Substitutions in a nanobody directed at a cyanobacterial HPt domain

The target was an HPt domain-containing protein from Cyanophyceae, and the sequence used may represent a single domain of it. The site was largely helical, with leucines and other nonpolar side chains lying among glutamates and glutamines, and it included a short stretch of loop.

Target sequence: MSQDQEWLVRLQFLEEAQEYLSTMESELLGLSSKGVTQEGYNSILRAAHSIKGGSALMGFAELSQVAHRLEDFFKVLRAGSSS

Starting nanobody (VHH, 115 residues): QVQLVESGGGLVQAGGSLRLSCAASGFTIRDKVMYWYRQAPGKEREWVAAIITILGIAEYADSVKGRFTISRDNAKNTVYLQMNSLKPEDTAVYYCYVKRGGEYWGQGTQVTVSA

Modelled complex:
């Protein structure tokens, strides 16, 4: 396995992470103005979990730590919004 | 029209510093991953650094970690590469890059590090 193939996978992951982060931002904007459903929270948490795990695997420690903090933050928000 | 224009390259002695700029137009960098690549004579183009611009999260190739810093200014639609502790092996043309439907490269800026 060449380093070039491993690197292409890492770059593709960064593109996916950026898209997940943009989606999370849109959900947060919705939360501040109109609320987020339980399924919205679950979608954000799945995205945060995927970024955390993939970042750790790819050696992107800073991104993994950010995703972990986001995951923890949204778990708190989801628990507080249950009816 | 997407356009990337690099600047800031030049001749510097080993151990020196340079700061590269990449001015983007035709799109906003805020919603993209922005990249620096470099190509040394006779070598394949290689990745140097990336920034996830929405949060300013940076990632680096092992060969430049601790010496190079990528940053952005979303208001100026510009990405920077601060290069410290330069070595002769950093000599290359440095390219700014973005993927948005297609691949877009700047013209590149030459960095030459003398012993």
């Amino acid at each position: 396995m060449s380093q070039d193939q491993e690197w292409l996978v890492r770059l593709q992951f960064l593109e996916e992470a950026q898209e997940y982060l943009s989606t999370m931002e849109s959900e947060l904007l919705g939360l501040s103005s109109k609320g987020v459903t339980q399924e919205g929270y679950n979608s954000i948490l799945r995205a945060a979990h995927s970024i955390k795990g993939g970042s750790a695997l790819m050696g992107f420690a800073e991104l993994s730590q950010v995703a972990h903090r986001l995951e923890d933050f949204f778990k708190v928000l989801r628990a507080g919004s249950s009816s | 029209q997407v356009q990337l224009v690099e600047s800031g390259g030049g001749l510097v002695q080993a151990g020196g510093s340079l700061r590269l700029s990449c001015a983007a137009s035709g799109f906003t960098i805020r919603d993209k991953v922005m990249y620096w690549y470099r190509q040394a004579p006779g070598k394949e183009r290689e990745w140097v650094a990336a920034i996830i611009t929405i949060l300013g999260i940076a990632e680096y190739a092992d060969s430049v970690k601790g010496r190079f810093t990528i940053s952005r200014d979303n208001a100026k639609n510009t990405v920077y590469l601060q290069m410290n502790s330069l070595k002769p092996e950093d000599t290359a043309v440095y390219y700014c890059y973005v993927k948005r439907g297609g691949e877009y490269w700047g013209q590149g800026t030459q960095v030459t590090v003398s012993a």

All structures and binding effects described here came from computation rather than experiment. A script chose the substitutions, and each variant was built on and compared with the reference, meaning the best design up to that point. Substitutions were always in the binder, and target residues are identified as such.

I52→L was predicted to be favorable for binding. In CDR2, the isoleucine had rested against target L63. Leucine kept that contact and also reached target A17 and Q18, while binder I54 gained contact with target S22. Since the two side chains are the same size, the benefit probably came from shape. This variant became the reference.

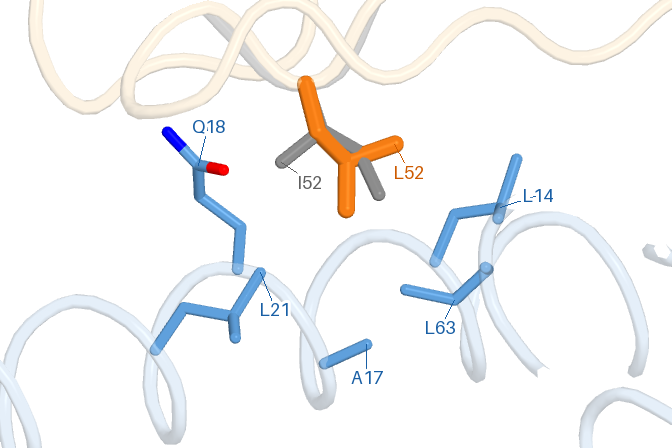
I52→L, with the old side chain in gray, the new one in orange, and target L14, A17, Q18, L21 and L63 in blue. In every panel, a dashed line is a polar contact in that particular model; only those that persist from model to model count as bonds in the text.

For Y35→E, the prediction was greatly reduced binding. The CDR1 tyrosine had lain against target L11 and E15 and formed a hydrogen bond with the latter. No reliable complex was obtained for the variant, but glutamate would plausibly give up nonpolar contact and bring a negative charge close to target E15. The reference was retained.

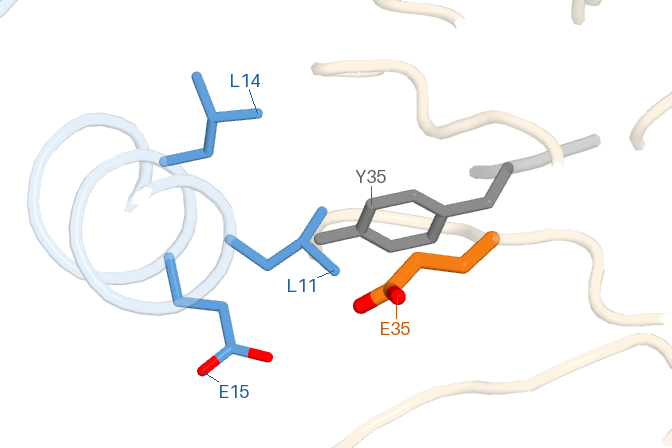
Y35→E beside target L11, L14 and E15.

Carrying R30→Y, the nanobody was expected to bind about as well as the reference. In CDR1, arginine's salt bridge to target E25 gave way to a hydrogen bond and packing between tyrosine and the same glutamate. One kind of interaction apparently compensated for the other, and R30 was kept.

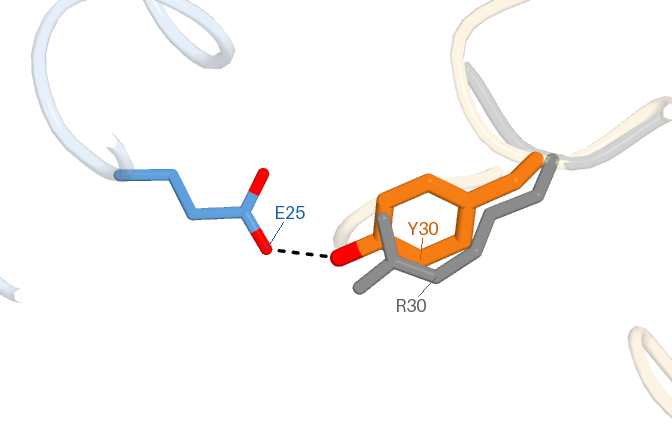
R30→Y beside target E25.

The computed result for Y35→E + I57→V was a large loss of binding. Along with the CDR1 tyrosine, this variant altered a CDR2 isoleucine that had contacted target E62, L63 and V66. It could not be placed on the target with confidence. Because Y35→E alone had behaved similarly, the effect of the shorter valine remained unknown. Neither substitution was adopted.

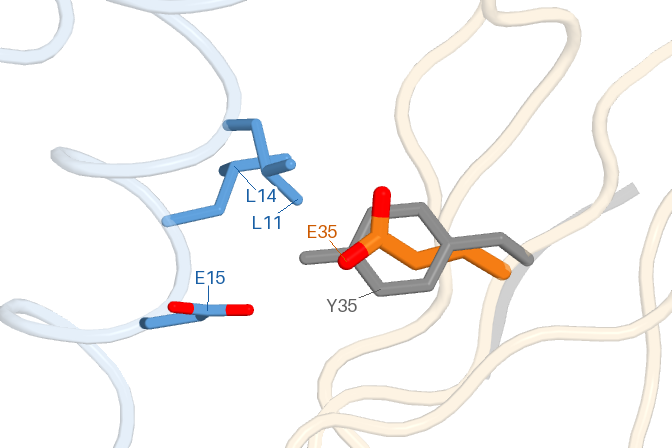
The Y35→E substitution of this pair, with target L11, L14 and E15.

A50→L + L55→F was modelled as strongly favorable for binding. In CDR2, L55 had contacted target L21, whereas phenylalanine extended across target L21, E25 and L70. Position 50 went from grazing target L14 to grazing target L14 and F60. Elsewhere, binder V33 and Y35 gained contact with target L14, and framework Y37 formed a hydrogen bond to target W7, although Y35 lost its bond to target E15. The ring's broader reach offered a likely explanation, but the two contributions were not separated. Both substitutions entered the reference.

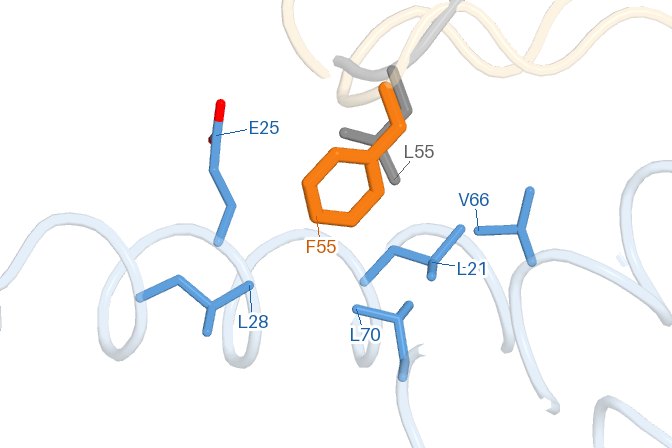
L55→F among target L21, E25, L28, V66 and L70.

For I54→R + F55→L, the calculation indicated sharply reduced binding. I54 in CDR2 had covered target Q18, L21, S22 and E25, but arginine engaged only target E25, through packing and a salt bridge. Leucine at 55 merely brushed target L21, and binder V33 and T53 lost interactions with target Q18. The new ion pair apparently could not replace so much close packing, and the reference stood.

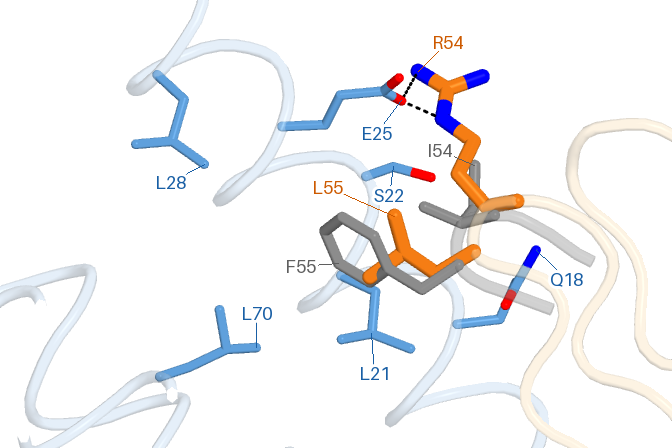
I54→R + F55→L with target Q18, L21, S22, E25, L28 and L70.

Carrying I54→T, the nanobody was predicted to be a weaker binder than the reference. Threonine still met target L21 and E25, and it formed hydrogen bonds to target Q18 and S22 where isoleucine had packed. Neighboring bonds to target Q18 rearranged, and binder K99 gained a salt bridge to target E15. These polar additions seemed to be worth less than the larger nonpolar side chain, and I54 stayed.

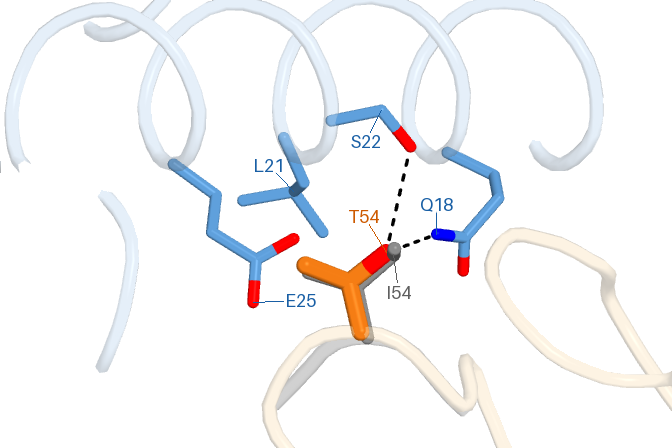
I54→T with target Q18, L21, S22 and E25.

The predicted effect of Y35→I + Y97→G was a gain in binding. Isoleucine at 35 kept contact with target L11 but not target L14, and glycine at 97 in CDR3 gave up the tyrosine's contact with target L11. Meanwhile binder L52 reached target L14, and CDR3 engaged target E15 through a salt bridge from K99 and a backbone hydrogen bond from G101. Removing the bulky rings may have let the loops settle more favorably, although neither change was tested alone. Both were carried forward.

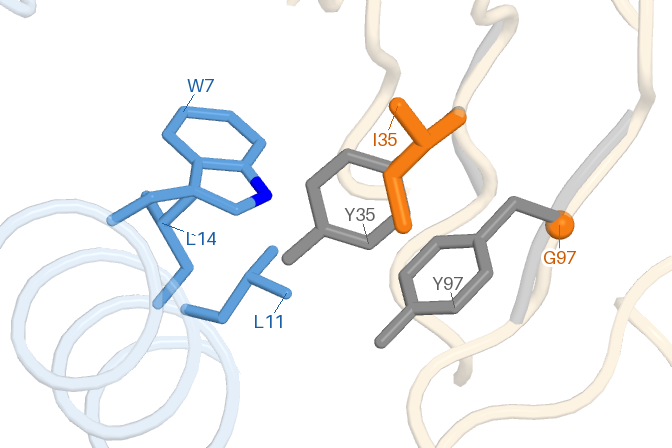
Y35→I + Y97→G near target W7, L11 and L14.

L52→P + E59→Q was computed to be highly unfavorable for binding. L52 had contacted target L14, Q18 and L63. E59, also in CDR2, had lain against target F60 and E62 while hydrogen bonding to the backbone of target A61, E62 and L63. The variant gave no dependable binding geometry. Proline may have distorted the loop, and neutral glutamine may suit those backbone amides less well than a carboxylate. The pair was discarded.

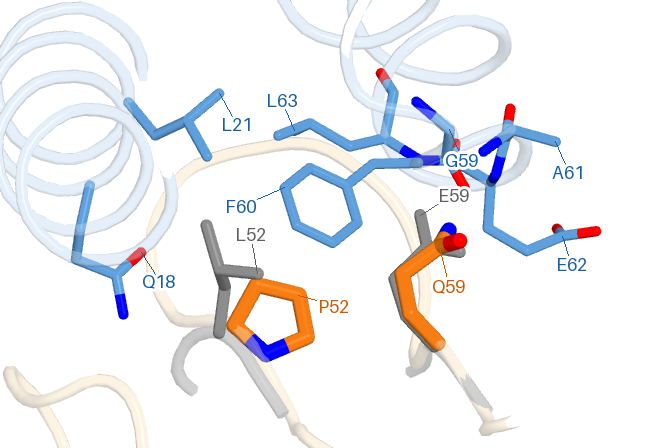
L52→P + E59→Q laid onto the reference pose, with target Q18, L21 and G59 through L63.

For D31→S + L52→F, the model indicated reduced binding. In CDR1, a marginal contact with target Q18 became a backbone hydrogen bond from S31. Phenylalanine kept the partners of L52 and added target A17 and L21, while binder I35 moved from target L11 to target W7. The added contacts did not explain the decline, though the ring may have crowded the interface. The reference was unchanged.

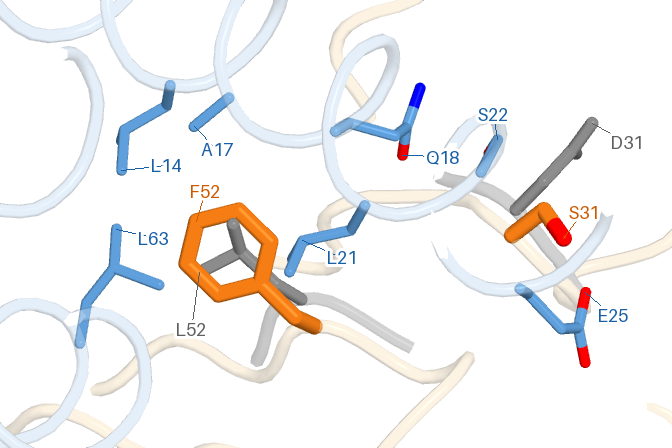
D31→S + L52→F with target L14, A17, Q18, L21, S22, E25 and L63.

Carrying L50→Y + L52→R, the nanobody was expected to bind far more weakly than the reference. Both leucines had rested on target L14, with L52 also meeting target Q18 and L63, and no convincing complex emerged without them. Extra bulk and a buried charge were plausible causes that could not be told apart. Both leucines were retained.

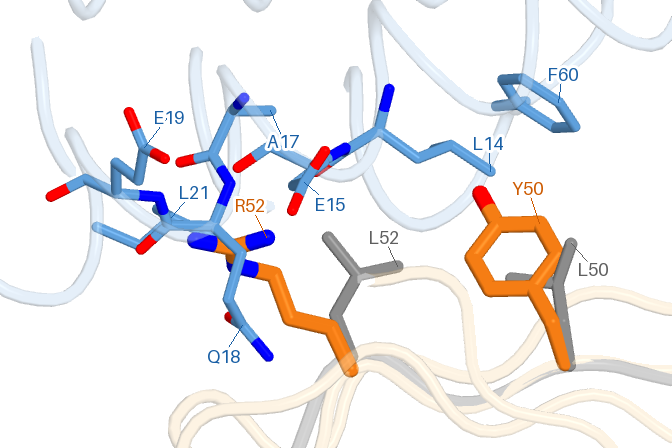
L50→Y + L52→R laid onto the reference pose, near target L14, E15, Q18, L21 and F60.

The modelled outcome of I57→R + E59→K was a large loss of binding. Although positive side chains might seem suited to target E62, the variant had no reliable placement. It probably sacrificed the packing of I57 against target E62, L63 and V66, and lysine cannot accept hydrogen bonds from the target backbone as glutamate can. Neither change was kept.

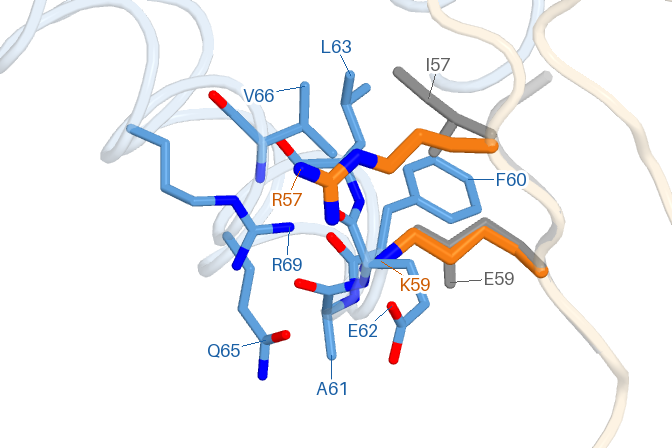
I57→R + E59→K laid onto the reference pose, near target F60 through L63, Q65, V66 and R69.

K32→L + R100→T was predicted to be very unfavorable for binding. Position 32 in CDR1 kept its backbone hydrogen bond to target Q18, and position 100 in CDR3 lost only a glancing contact with target E15. The cost therefore seemed indirect: binder G101 lost its bond to target E15, binder I35 and L52 left target L11 and L14 respectively, and binder D31 approached the like charge of target E25. The variant was set aside.

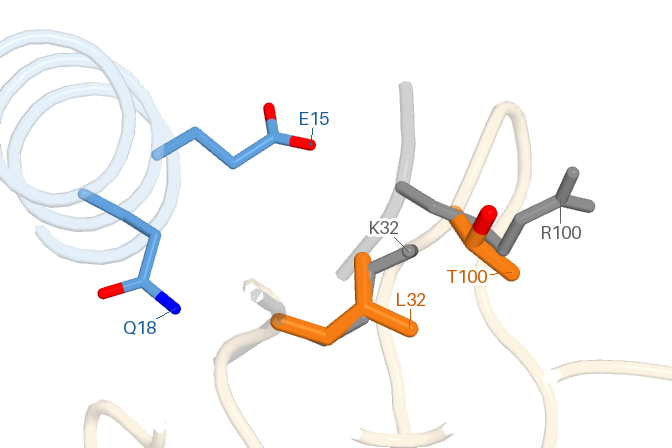
K32→L + R100→T with target E15 and Q18.

For L52→A + F55→I, the prediction was much weaker binding. Alanine retained only target Q18, losing target L14 and L63. Isoleucine met target L63 instead of the patch that phenylalanine had covered, target L21, E25, L28 and L70. The whole binder shifted, separating its Y37 from target W7. Shrinking both side chains probably removed the bulk that held CDR2 in place, and the reference was kept.

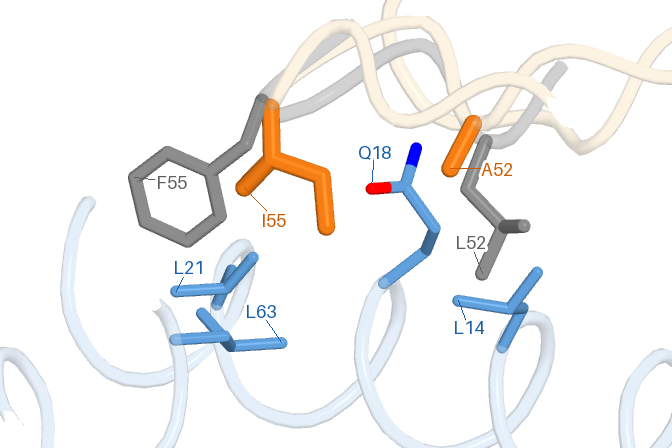
L52→A + F55→I with the reference binder laid onto the new pose, showing target L14, Q18, L21 and L63.

Carrying D31→N + F55→I, the nanobody was modelled as a weaker binder than the reference. Position 31 remained at the fringe of target Q18, whereas isoleucine only skimmed target L21 and E25 and missed target L28 and L70. Binder L52 also lost target L14. The contacts pointed toward the missing ring, without excluding an effect of N31. Neither substitution was adopted.

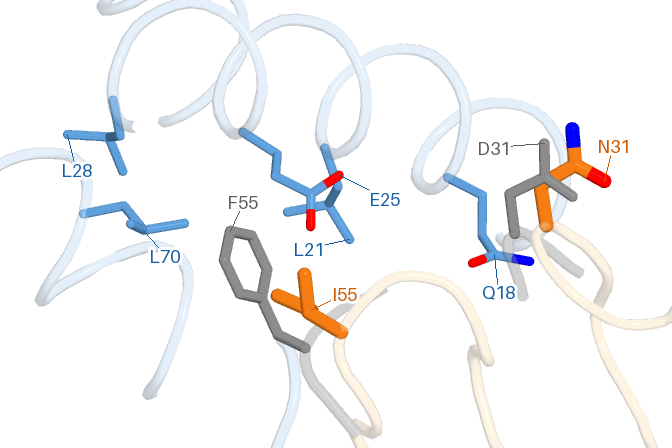
D31→N + F55→I with target Q18, L21, E25, L28 and L70.

The computed effect of D31→Y + V33→I was a loss of binding. Where aspartate had scarcely reached target Q18, Y31 made a backbone hydrogen bond to it and both packed against and hydrogen bonded to target E25. Isoleucine at 33, also in CDR1, added target E15 to valine's contact with target L14. Apart from binder L52 losing target L14, the contacts offered little explanation. The reference stood.

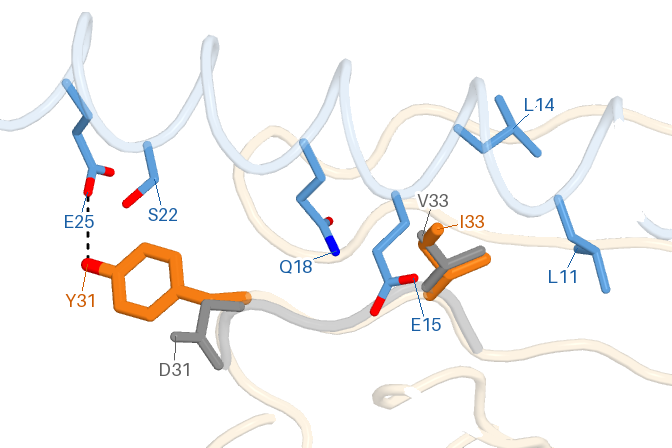
D31→Y + V33→I with target L11, L14, E15, Q18, S22 and E25.

T53→K was calculated to be strongly unfavorable for binding. The CDR2 threonine had only grazed target Q18, whereas lysine packed against it, made a backbone hydrogen bond to it and also bonded to target S22. However, binder I54 lost both of those partners, and binder K32 lost its bond to target Q18. Lysine appeared to displace more useful interactions, and T53 was kept.

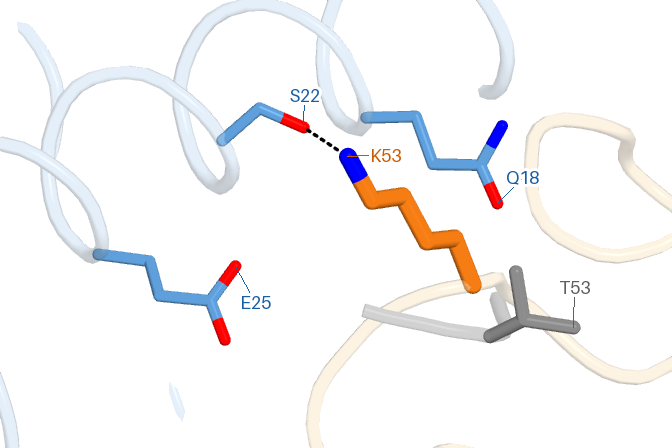
T53→K beside target Q18, S22 and E25.

For L50→S, the model indicated greatly reduced binding. Leucine had rested against target L14, which the small polar serine hardly reached. Binder Y37 lost its hydrogen bond to target W7, and a new salt bridge from binder R45 to target D4 evidently did not compensate. This suggested a need for nonpolar bulk at position 50, where leucine remained.

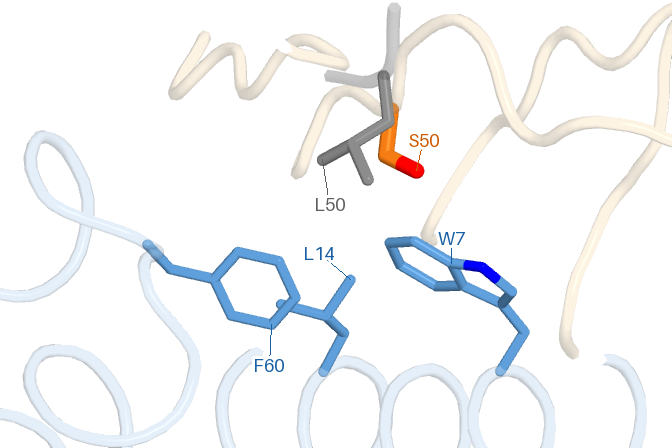
L50→S with target W7, L14 and F60.

Carrying F55→N, the nanobody was predicted to be a far weaker binder than the reference. The ring's coverage of target L21, E25, L28 and L70 dwindled to a faint contact with target L21. Binder L52 also lost target L63, and binder I54 lost target L21 and S22. Despite some new contacts elsewhere, a small polar amide seemed unable to fill this patch or support its neighbors. F55 was retained.

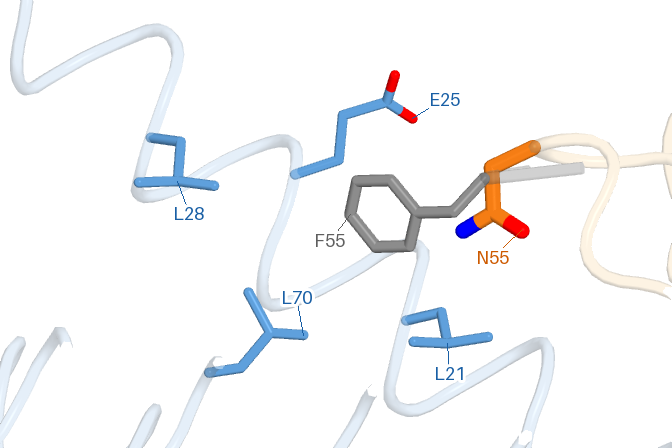
F55→N with target L21, E25, L28 and L70.

The best design overall carried Y35→I + A50→L + I52→L + L55→F + Y97→G. It was predicted to bind far better than the starting nanobody, and its interface was modelled with confidence.

Final sequence: QVQLVESGGGLVQAGGSLRLSCAASGFTIRDKVMIWYRQAPGKEREWVALILTIFGIAEYADSVKGRFTISRDNAKNTVYLQMNSLKPEDTAVYYCGVKRGGEYWGQGTQVTVSA

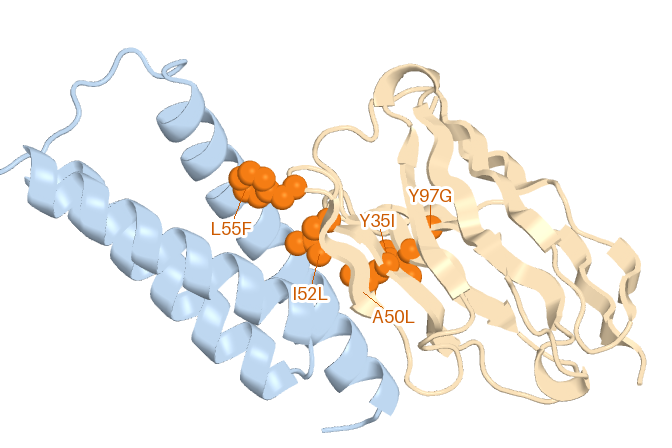
The final complex, with the target in pale blue, the binder in pale orange and the side chains that differ from the start as orange spheres.

Taken together, the predictions favored a closely fitted, largely nonpolar CDR2. This meant leucine at 50 against target L14, leucine at 52 against target L14, Q18 and L63, isoleucine at 54 across target Q18, L21, S22 and E25, and phenylalanine at 55 reaching target L21, L28 and L70. Binder I57 covered target L63 and V66, and binder E59 bonded to the nearby target backbone, although neither was varied alone. Around this core, binder V33, I35, Y37 and W47 covered target W7, L11 and L14. The favored pairing of I35 with G97 came with polar contacts from binder K99 and G101 to target E15, while either arginine or tyrosine at 30 suited target E25.

The predictions disfavored glutamate at 35, lysine at 53 and small polar residues at 50, 54 or 55. They also went against combinations that enlarged or shrank L52 or brought positive charge into CDR2. Additional hydrogen bonds and salt bridges generally did not help when they came at the expense of nonpolar packing.